# Study Guide: A Minibinder for a MarR Family Regulator

The target is a MarR family winged helix-turn-helix transcriptional regulator from Pseudovibrio.

Target sequence: MRENHVAGQSLDQQKLKHERLRLWSGLSRASARIEAELRERMRIHFADVTLPRYDVLAALYEEPEGLLMSQLSRSLMVSNGNVTGIVERLVSNGLAERRSRDGDKRTHLVRLTAEGRRSYEIISAHYECWVDELLGCFDGAETEFLNKTLRSIS

Starting binder sequence: SEQALRQALAELFVEYKDLIRGASPEEKERYKEQFQREAERLQRRYERENGPPSQWYLKFASFLSRRIQAL

A model of the two together, with the target as the first chain:
């Protein structure tokens, strides 16, 4: 057994392939469970806010001068629903606004209004607490290790 | 209701986060103490009418308090 790893596909390499499949299964299940819980808590606490809408709010919050629709679509593609419809809803509710960039009507930035920024801040206070609770099984060292390790594949 | 209590606390947190971010070190400590007192007033007012809030609310309040203290 100890000399097998030199022959191309050692038992250690086969065990590593199996452990990688188990890791993927575990990551996939954990992600799905956390997302389902966040979705349910968002539904309960903020009936008019879905996770995709929260993601749009978060992206716009980070860019006070605004984002193009193409930039929003790219940043949200993994959680992406109807980004155009979400933005239209936010605008009609006074939480976001469109603005022309240098007078070019074909190129519009979307940004949060003051009300939109405040709405996001209220929701994010809850959201951050939920994430902290859902990941409470990890201590600081474990969290730091996982963050560093997972960055290598994102 | 507990939903109203949660909302009021979140609004208080956002207000004090803004105040503390712009404050001198001495003002920060006063604002942190004020936040704690106001949060306690909100909870006591709720409790007089409704009894103790849920464990989730208590965790939420503790989380926001820690966020304030870390500023």
């Amino acid at each position: 057994m100890r000399e097998n790893h030199v022959a191309g596909q050692s038992l250690d390499q086969q065990k590593l392939k199996h452990e990688r499949l188990r890791l993927w299964s575990g990551l996939s299940r954990a992600s799905a469970r956390i997302e389902a819980e966040l979705r349910e808590r968002m539904r309960i606490h903020f009936a008019d806010v879905t996770l995709p809408r929260y993601d749009v709010l978060a992206a716009l919050y980070e860019e006070p001068e605004g984002l193009l629709m193409s930039q929003l679509s790219r940043s949200l593609m993994v959680s992406n629903g109807n980004v155009t419809g979400i933005v239209e809803r936010l605008v009609s509710n006074g939480l976001a606004e469109r603005r022309s960039r240098d007078g070019d009507k074909r190129t519009h930035l979307v940004r949060l209004t003051a009300e939109g920024r405040r709405s996001y801040e209220i929701i994010s206070a809850h959201y951050e607490c939920w994430v902290d609770e859902l990941l409470g099984c990890f201590d600081g060292a474990e969290t730091e290790f996982l963050n560093k390790t997972l960055r290598s594949i994102s | 209701s507990e939903q109203a209590l949660r909302q009021a606390l979140a609004e208080l947190f956002v207000e004090y986060k803004d105040l503390i971010r712009g404050a001198s070190p001495e003002e920060k400590e006063r604002y942190k103490e004020q936040f704690q007192r106001e949060a306690e007033r909100l909870q006591r007012r709720y409790e007089r009418e409704n009894g103790p809030p849920s464990q989730w609310y208590l965790k939420f309040a503790s989380f926001l308090s820690r966020r304030i203290q870390a500023l």

The structures here are computed models, and every verdict on binding comes from a predicted interface score, not from a measurement.

## Round 1: A10->L, V14->L and A39->V

Q: The starting design is the first incumbent. In its helix 1, A10 rests against target I122, and V14 sits against target E121 and I122. A39, in helix 2, has no steady target contact. How does predicted binding shift, if at all, when all three mutations are made together?

A: It shifts sharply downward, and the incumbent stays. The model finds no reliable placement for the variant, so there are no new contacts to read. Two larger side chains may crowd the helix 1 surface near I122, but this round cannot say which of the three mutations does the harm.

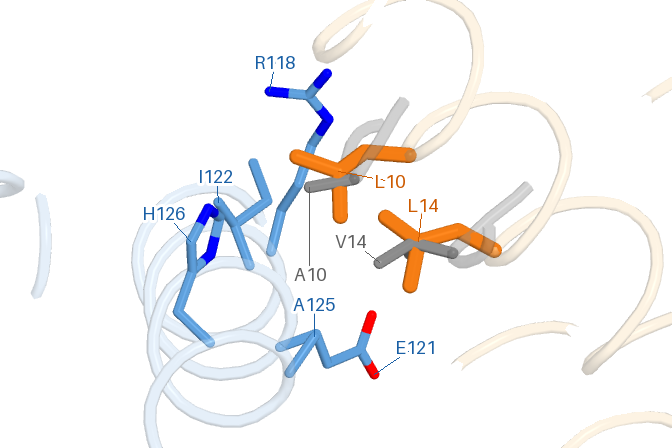
Close-up of A10->L and V14->L, with the old side chains in gray, the new ones in orange and target residues R118, E121, I122, A125 and H126 in blue. Dashes in these pictures mark polar contacts in a single prediction; the discussion ignores those that don't recur across predictions.

## Round 2: F60->L

Q: F60, in binder helix 3, lies against target H126 and C129. How should the F60->L variant be ranked against the incumbent in predicted binding?

A: Far below it, so F60 is kept. The modelled complex has no trustworthy pose. Leucine is still greasy but lacks the aromatic ring, which suggests that the ring itself matters beside H126 and C129 in this design.

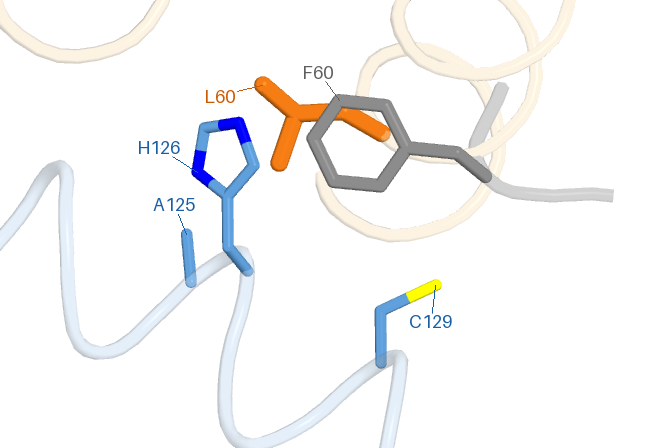
Close-up of F60->L, with target residues A125, H126 and C129.

## Round 3: V14->K

Q: V14 again, the helix 1 residue that sits against target E121 and I122. Is the V14->K variant predicted to be a stronger binder than the incumbent?

A: No, it is predicted to be a far weaker one, and V14 stays. No dependable pose emerges. Lysine could in principle attract the acidic E121, but it is also long and charged, and probably a poor replacement for a small nonpolar side chain next to I122.

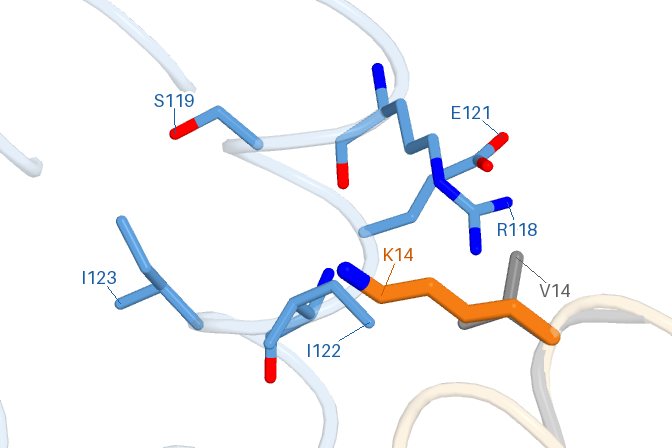
Close-up of V14->K, laid onto the earlier design's pose, with target residues R118, S119, E121, I122 and I123.

## Round 4: R66->Y

Q: R66, in helix 3, only grazes target D132. Would one anticipate the R66->Y variant to bind the target less well than the incumbent?

A: No, comparable binding is predicted, and the incumbent is retained. Y66 makes no steady contact with the target. Little was resting on this position, so there is probably little to lose by changing it.

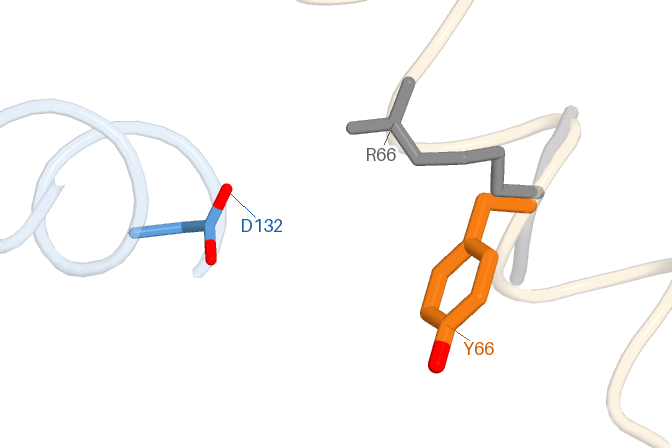
Close-up of R66->Y, with target residue D132.

## Round 5: F60->D

Q: F60 still lies against target H126 and C129. How does predicted binding shift, if at all, with F60->D?

A: It shifts far downward, and F60 remains. The variant has no pose the model can stand behind. Aspartate is small and charged, so it likely cannot replace the nonpolar contact that the phenylalanine provides.

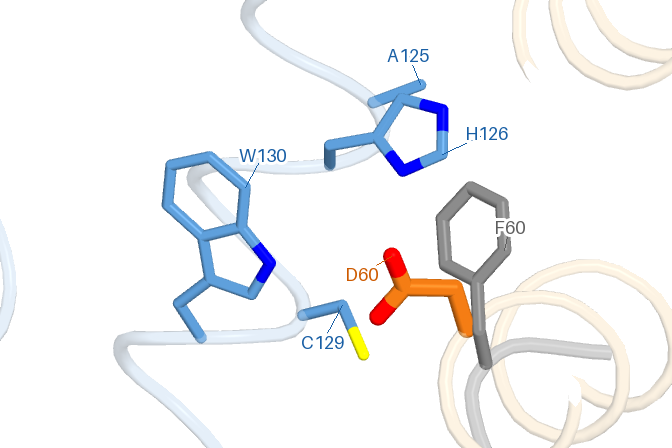
Close-up of F60->D, with target residues A125, H126, C129 and W130.

## Round 6: R41->E

Q: The binder's own R41, in helix 2, has no steady contact with the target. (The target has an R41 too, but it is not the one changed.) Where should the R41->E variant rank against the incumbent?

A: Level with it, by prediction, so the incumbent stays. E41 makes no steady target contact either. Even a full reversal of charge seems to matter little this far from the interface.

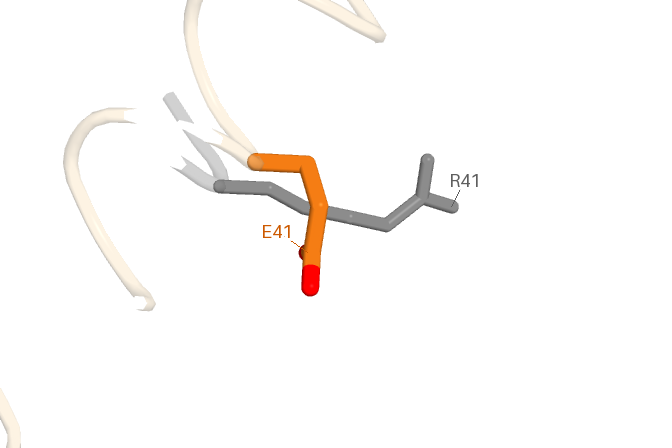
Close-up of R41->E in binder helix 2, where no target residue is close enough to be drawn.

## Round 7: V14->L

Q: This mutation was part of round 1 and is now made alone. V14 sits against target E121 and I122. Is the V14->L variant predicted to be a stronger binder?

A: No, a far weaker one, and valine is kept. Once more the model offers no reliable pose. Leucine is just as nonpolar as valine, so the likelier problem is its extra size or different shape. This mutation alone is enough to produce a large predicted loss.

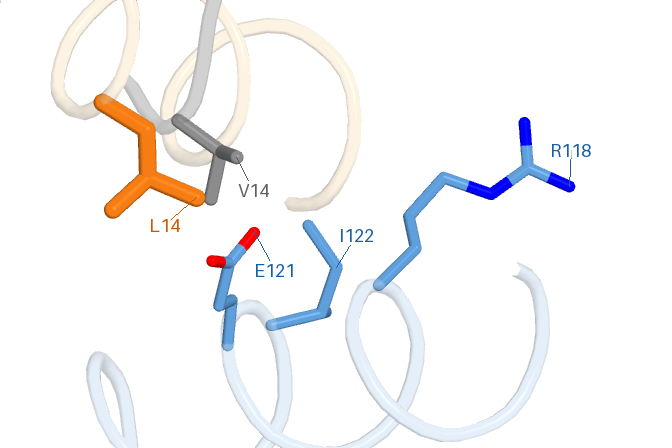
Close-up of V14->L, with target residues R118, E121 and I122.

## Round 8: E15->D

Q: E15, next to V14 in helix 1, has no steady target contact. Would one anticipate the E15->D variant to bind less well than the incumbent?

A: No, better binding is predicted, and the variant becomes the new incumbent. D15 forms a salt bridge with target R118, while W56 in helix 3 gives up its contact with target H45. The charge is the same in both residues, so the shorter side chain probably suits this spot better.

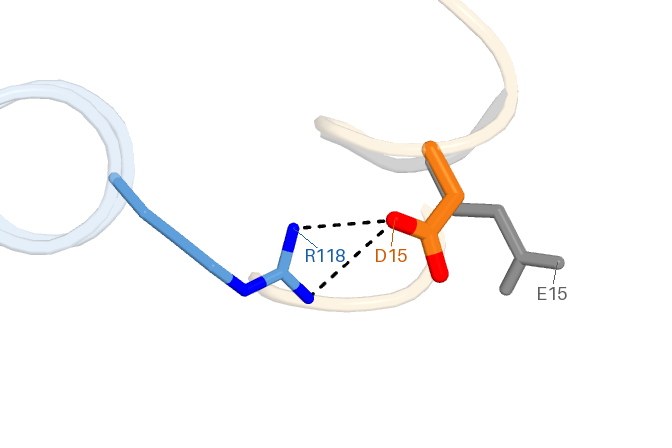
Close-up of E15->D, with target residue R118.

## Round 9: F60->A

Q: In the incumbent, now carrying D15, F60 lies against target H126 and C129. How does predicted binding shift, if at all, with F60->A?

A: It shifts far downward, and F60 stays. No credible pose is found. Alanine removes nearly all of the side chain, which likely leaves the surface around H126 and C129 poorly covered.

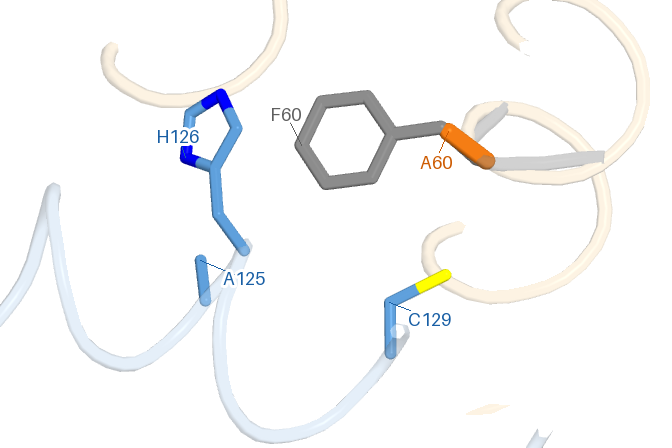
Close-up of F60->A, laid onto the earlier design's pose, with target residues A125, H126 and C129.

## Round 10: L64->K

Q: L64, in helix 3, makes only slight contact with target A125. How should the L64->K variant be ranked against the incumbent?

A: Far below it in predicted binding, so L64 is kept. The model cannot place the variant with any confidence. So slight a contact does not explain so large a drop. A charge may simply be unwelcome where a nonpolar side chain sat.

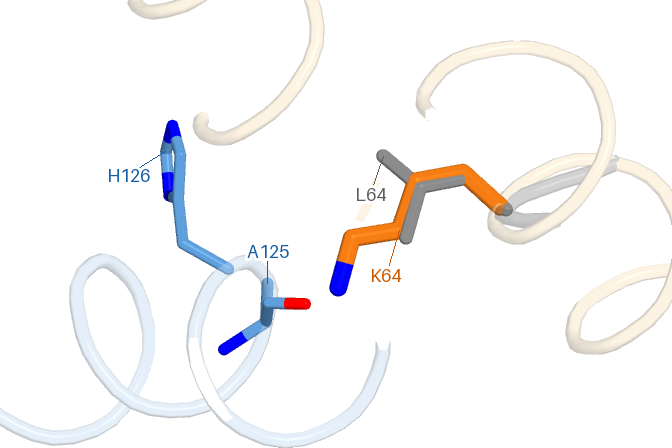
Close-up of L64->K, laid onto the earlier design's pose, with target residues A125 and H126.

## Round 11: V14->I

Q: V14 sits against target E121 and I122. Isoleucine is valine with one more carbon. Is the V14->I variant predicted to be a stronger binder?

A: No, it is predicted to be weaker, though not by the wide margin seen with leucine or lysine. The incumbent stays. I14 keeps E121 but loses I122. Elsewhere, K59 gains a salt bridge with target E133, and R66 gains one with target D132, yet these do not make up the difference. The site appears sensitive to even a small increase in bulk.

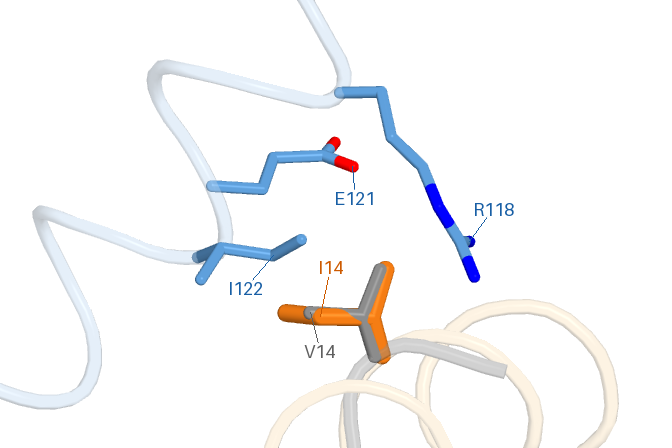
Close-up of V14->I, with target residues R118, E121 and I122.

## Round 12: V14->A

Q: This time the side chain against target E121 and I122 shrinks. Would one anticipate the V14->A variant to bind less well than the incumbent?

A: Yes, far weaker binding is predicted, and V14 holds its place. No reliable pose results. Alanine probably fills too little space here, just as the larger side chains seem to fill too much.

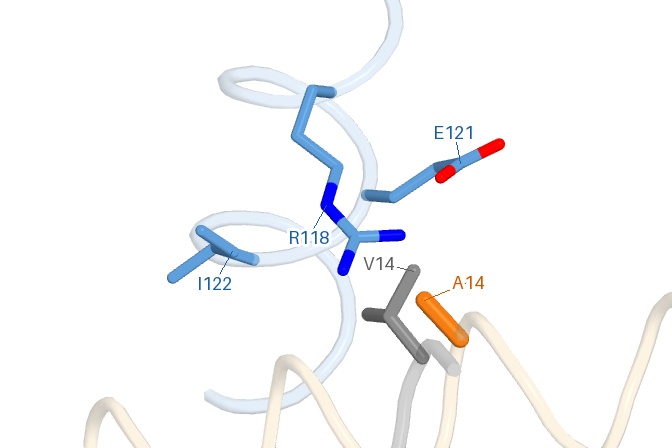
Close-up of V14->A, with target residues R118, E121 and I122.

## Round 13: K59->Y

Q: K59, in helix 3, has no steady target contact in the incumbent. How does predicted binding shift, if at all, with K59->Y?

A: It shifts upward, and the variant is the new incumbent. Y59 rests against target C129 and E133, and hydrogen-bonds to D132 and to the backbone of E133. Tyrosine likely suits this mixed surface because it offers both an aromatic ring and a polar hydroxyl.

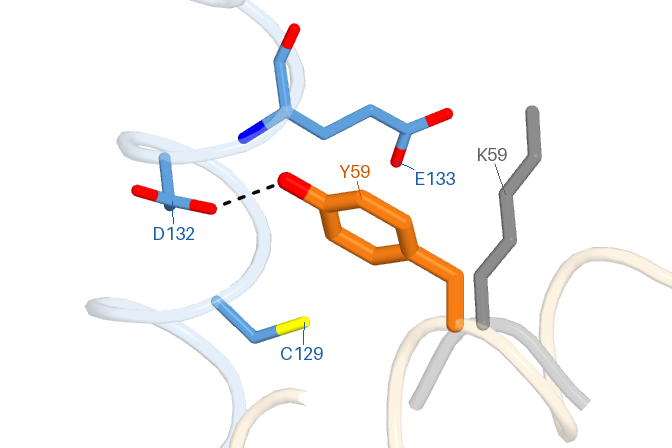
Close-up of K59->Y, with target residues C129, D132 and E133.

## Round 14: A10->L

Q: Another mutation from round 1 is now made alone, in the incumbent with D15 and Y59. A10 rests against target I122. How should the A10->L variant be ranked?

A: Far below the incumbent in predicted binding, so alanine stays. The model reaches no dependable pose. Helix 1 probably lies too close to the target here to admit a much larger side chain.

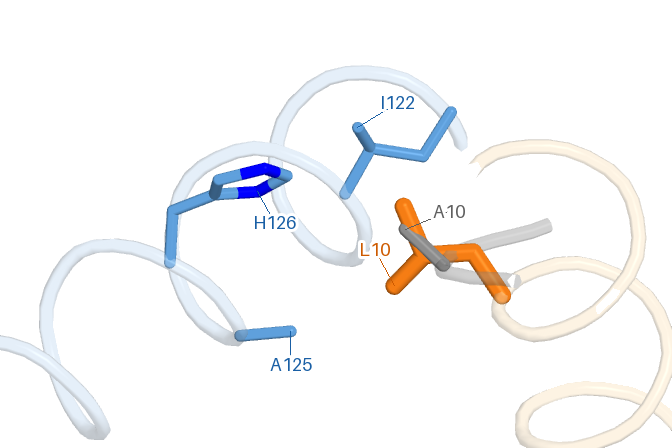
Close-up of A10->L, with target residues I122, A125 and H126.

## Round 15: F60->L

Q: The mutation from round 2 is repeated in the current incumbent, where F60 still lies against target H126 and C129. Is the F60->L variant predicted to be a stronger binder now?

A: No, it is again predicted to be far weaker, and F60 is kept. This time there is a pose to read. L60 keeps C129 but loses H126, and Y59 loses its hydrogen bond to the backbone of E133. The smaller, non-aromatic side chain appears to cover less of the target.

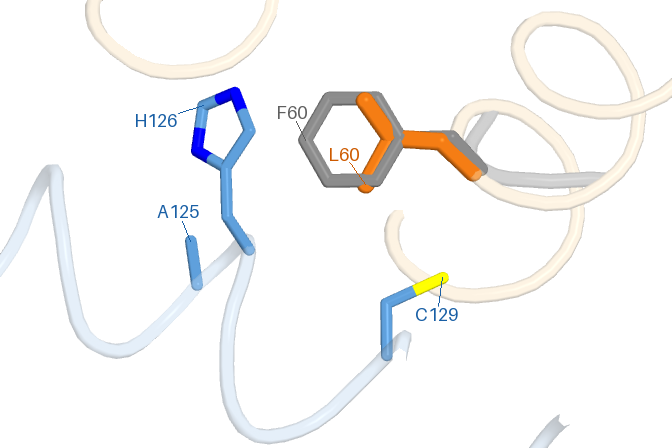
Close-up of F60->L, with target residues A125, H126 and C129.

## Round 16: V14->I, F63->Q and L64->K

Q: V14 sits against target E121 and I122, F63 lies against E128, C129 and D132, and L64 only brushes A125. Would one anticipate the variant with all three mutations to bind less well than the incumbent?

A: Yes, far weaker binding is predicted, and the incumbent stays. None of the three new residues has a trustworthy placement. V14->I and L64->K each lowered the prediction alone in an earlier incumbent, so the share due to F63->Q is unknown. Swapping a large aromatic for a polar side chain may well add to the loss.

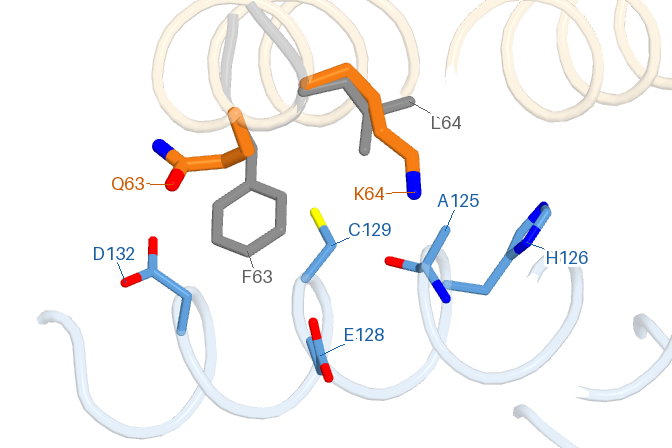
Close-up of F63->Q and L64->K, laid onto the earlier design's pose, with target residues A125, H126, E128, C129 and D132.

## Round 17: R6->S, D18->H and F60->L

Q: In helix 1, R6 rests against target H45 and H126 and hydrogen-bonds to H126, while D18 sits near E121, a residue of like charge. In helix 3, F60 lies against H126 and C129. How does predicted binding shift, if at all, when all three change?

A: It shifts upward, and the variant becomes the new incumbent. S6 keeps a hydrogen bond to H126, H18 forms one with E121, and L60 keeps only C129. Nearby, Q3 now rests against H45, while Q7 touches F46 and hydrogen-bonds to the backbone of H45. Y59 loses its bond to the backbone of E133. Replacing D18 removes a likely repulsion, and the smaller S6 may give Q3 and Q7 room, but no variant separates these effects. F60->L alone was predicted to be harmful, so its partners probably compensate for it.

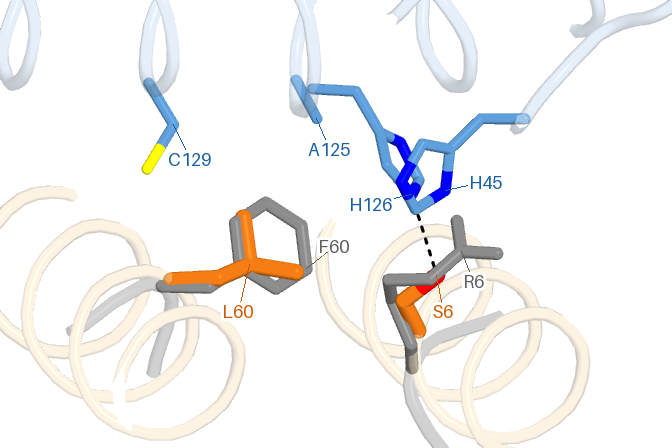
Close-up of R6->S and F60->L, with target residues H45, A125, H126 and C129.

## Round 18: S6->T

Q: S6 hydrogen-bonds to target H126. Threonine keeps the hydroxyl and adds a methyl group. How should the S6->T variant be ranked against the incumbent?

A: Far below it in predicted binding, so serine stays. T6 only skims H45 and H126, without the hydrogen bond, and Q3 loses its contact with H45. The added methyl may be too bulky here, although the lost contacts look modest for so large a drop.

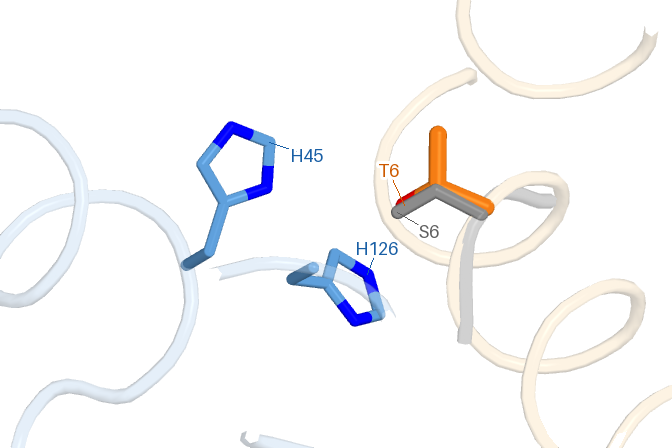
Close-up of S6->T, with target residues H45 and H126.

## Round 19: Q7->H

Q: Q7 touches target F46 and hydrogen-bonds to the backbone of H45. Is the Q7->H variant predicted to be a stronger binder?

A: No, it is predicted to bind about as well, and the incumbent is retained. H7 makes the same contacts as Q7. Both side chains are polar and able to hydrogen-bond, which probably explains the tie.

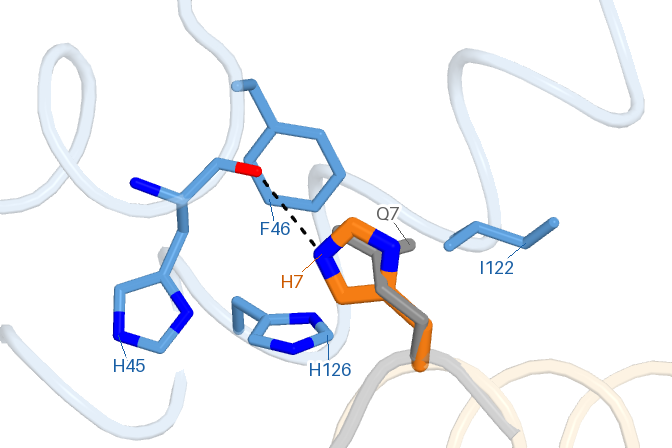
Close-up of Q7->H, with target residues H45, F46, I122 and H126.

## The final design

The last incumbent is the overall best, and it is predicted to bind far better than the starting design. It carries R6->S, E15->D, D18->H, K59->Y and F60->L.

Final binder sequence: SEQALSQALAELFVDYKHLIRGASPEEKERYKEQFQREAERLQRRYERENGPPSQWYLYLASFLSRRIQAL

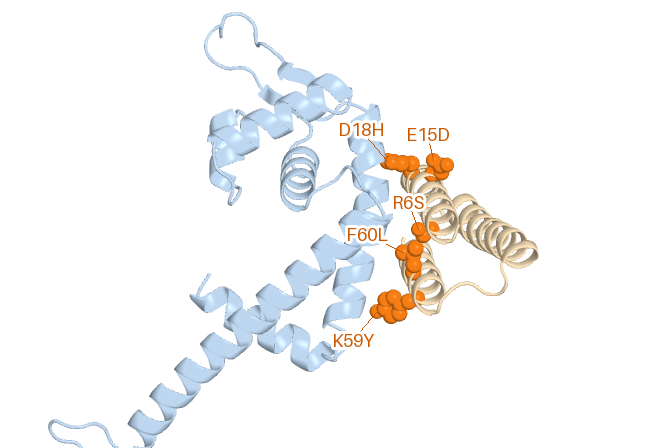
The whole final complex, with the target in pale blue, the binder in pale orange and the side chains that differ from the start as orange spheres.

## What this target wants from a binder

Q: Which positions carry the modelled interface, and what does each need?

A: The predictions favor two binder helices with close-fitting nonpolar contacts, edged by well-placed polar groups. In helix 1, position 10 should stay small, since leucine fails there. Position 14 wants valine: alanine, isoleucine, leucine and lysine are all predicted to be worse. Aspartate at 15 suits target R118 better than glutamate does. Serine at 6 is favored over threonine, and position 7 accepts glutamine or histidine. Histidine at 18 looks sensible beside E121, but it was tried only in company.

In helix 3, tyrosine at 59 suits the surface formed by C129, D132 and E133. Position 60 depends on its surroundings: phenylalanine is favored over leucine when that is the only change, yet leucine is accepted alongside S6 and H18. Alanine and aspartate do poorly there. L64 should stay nonpolar. F63 has broad contacts worth keeping, though its own contribution was never isolated.

Q: What is best avoided?

A: The predictions disfavor extra bulk at positions 10 and 14, lysine at 14 or 64, and trust in a new salt bridge to rescue a poor fit, as V14->I shows. Changes at binder positions 41 and 66, which have little or no target contact, bring no predicted gain in the versions tried.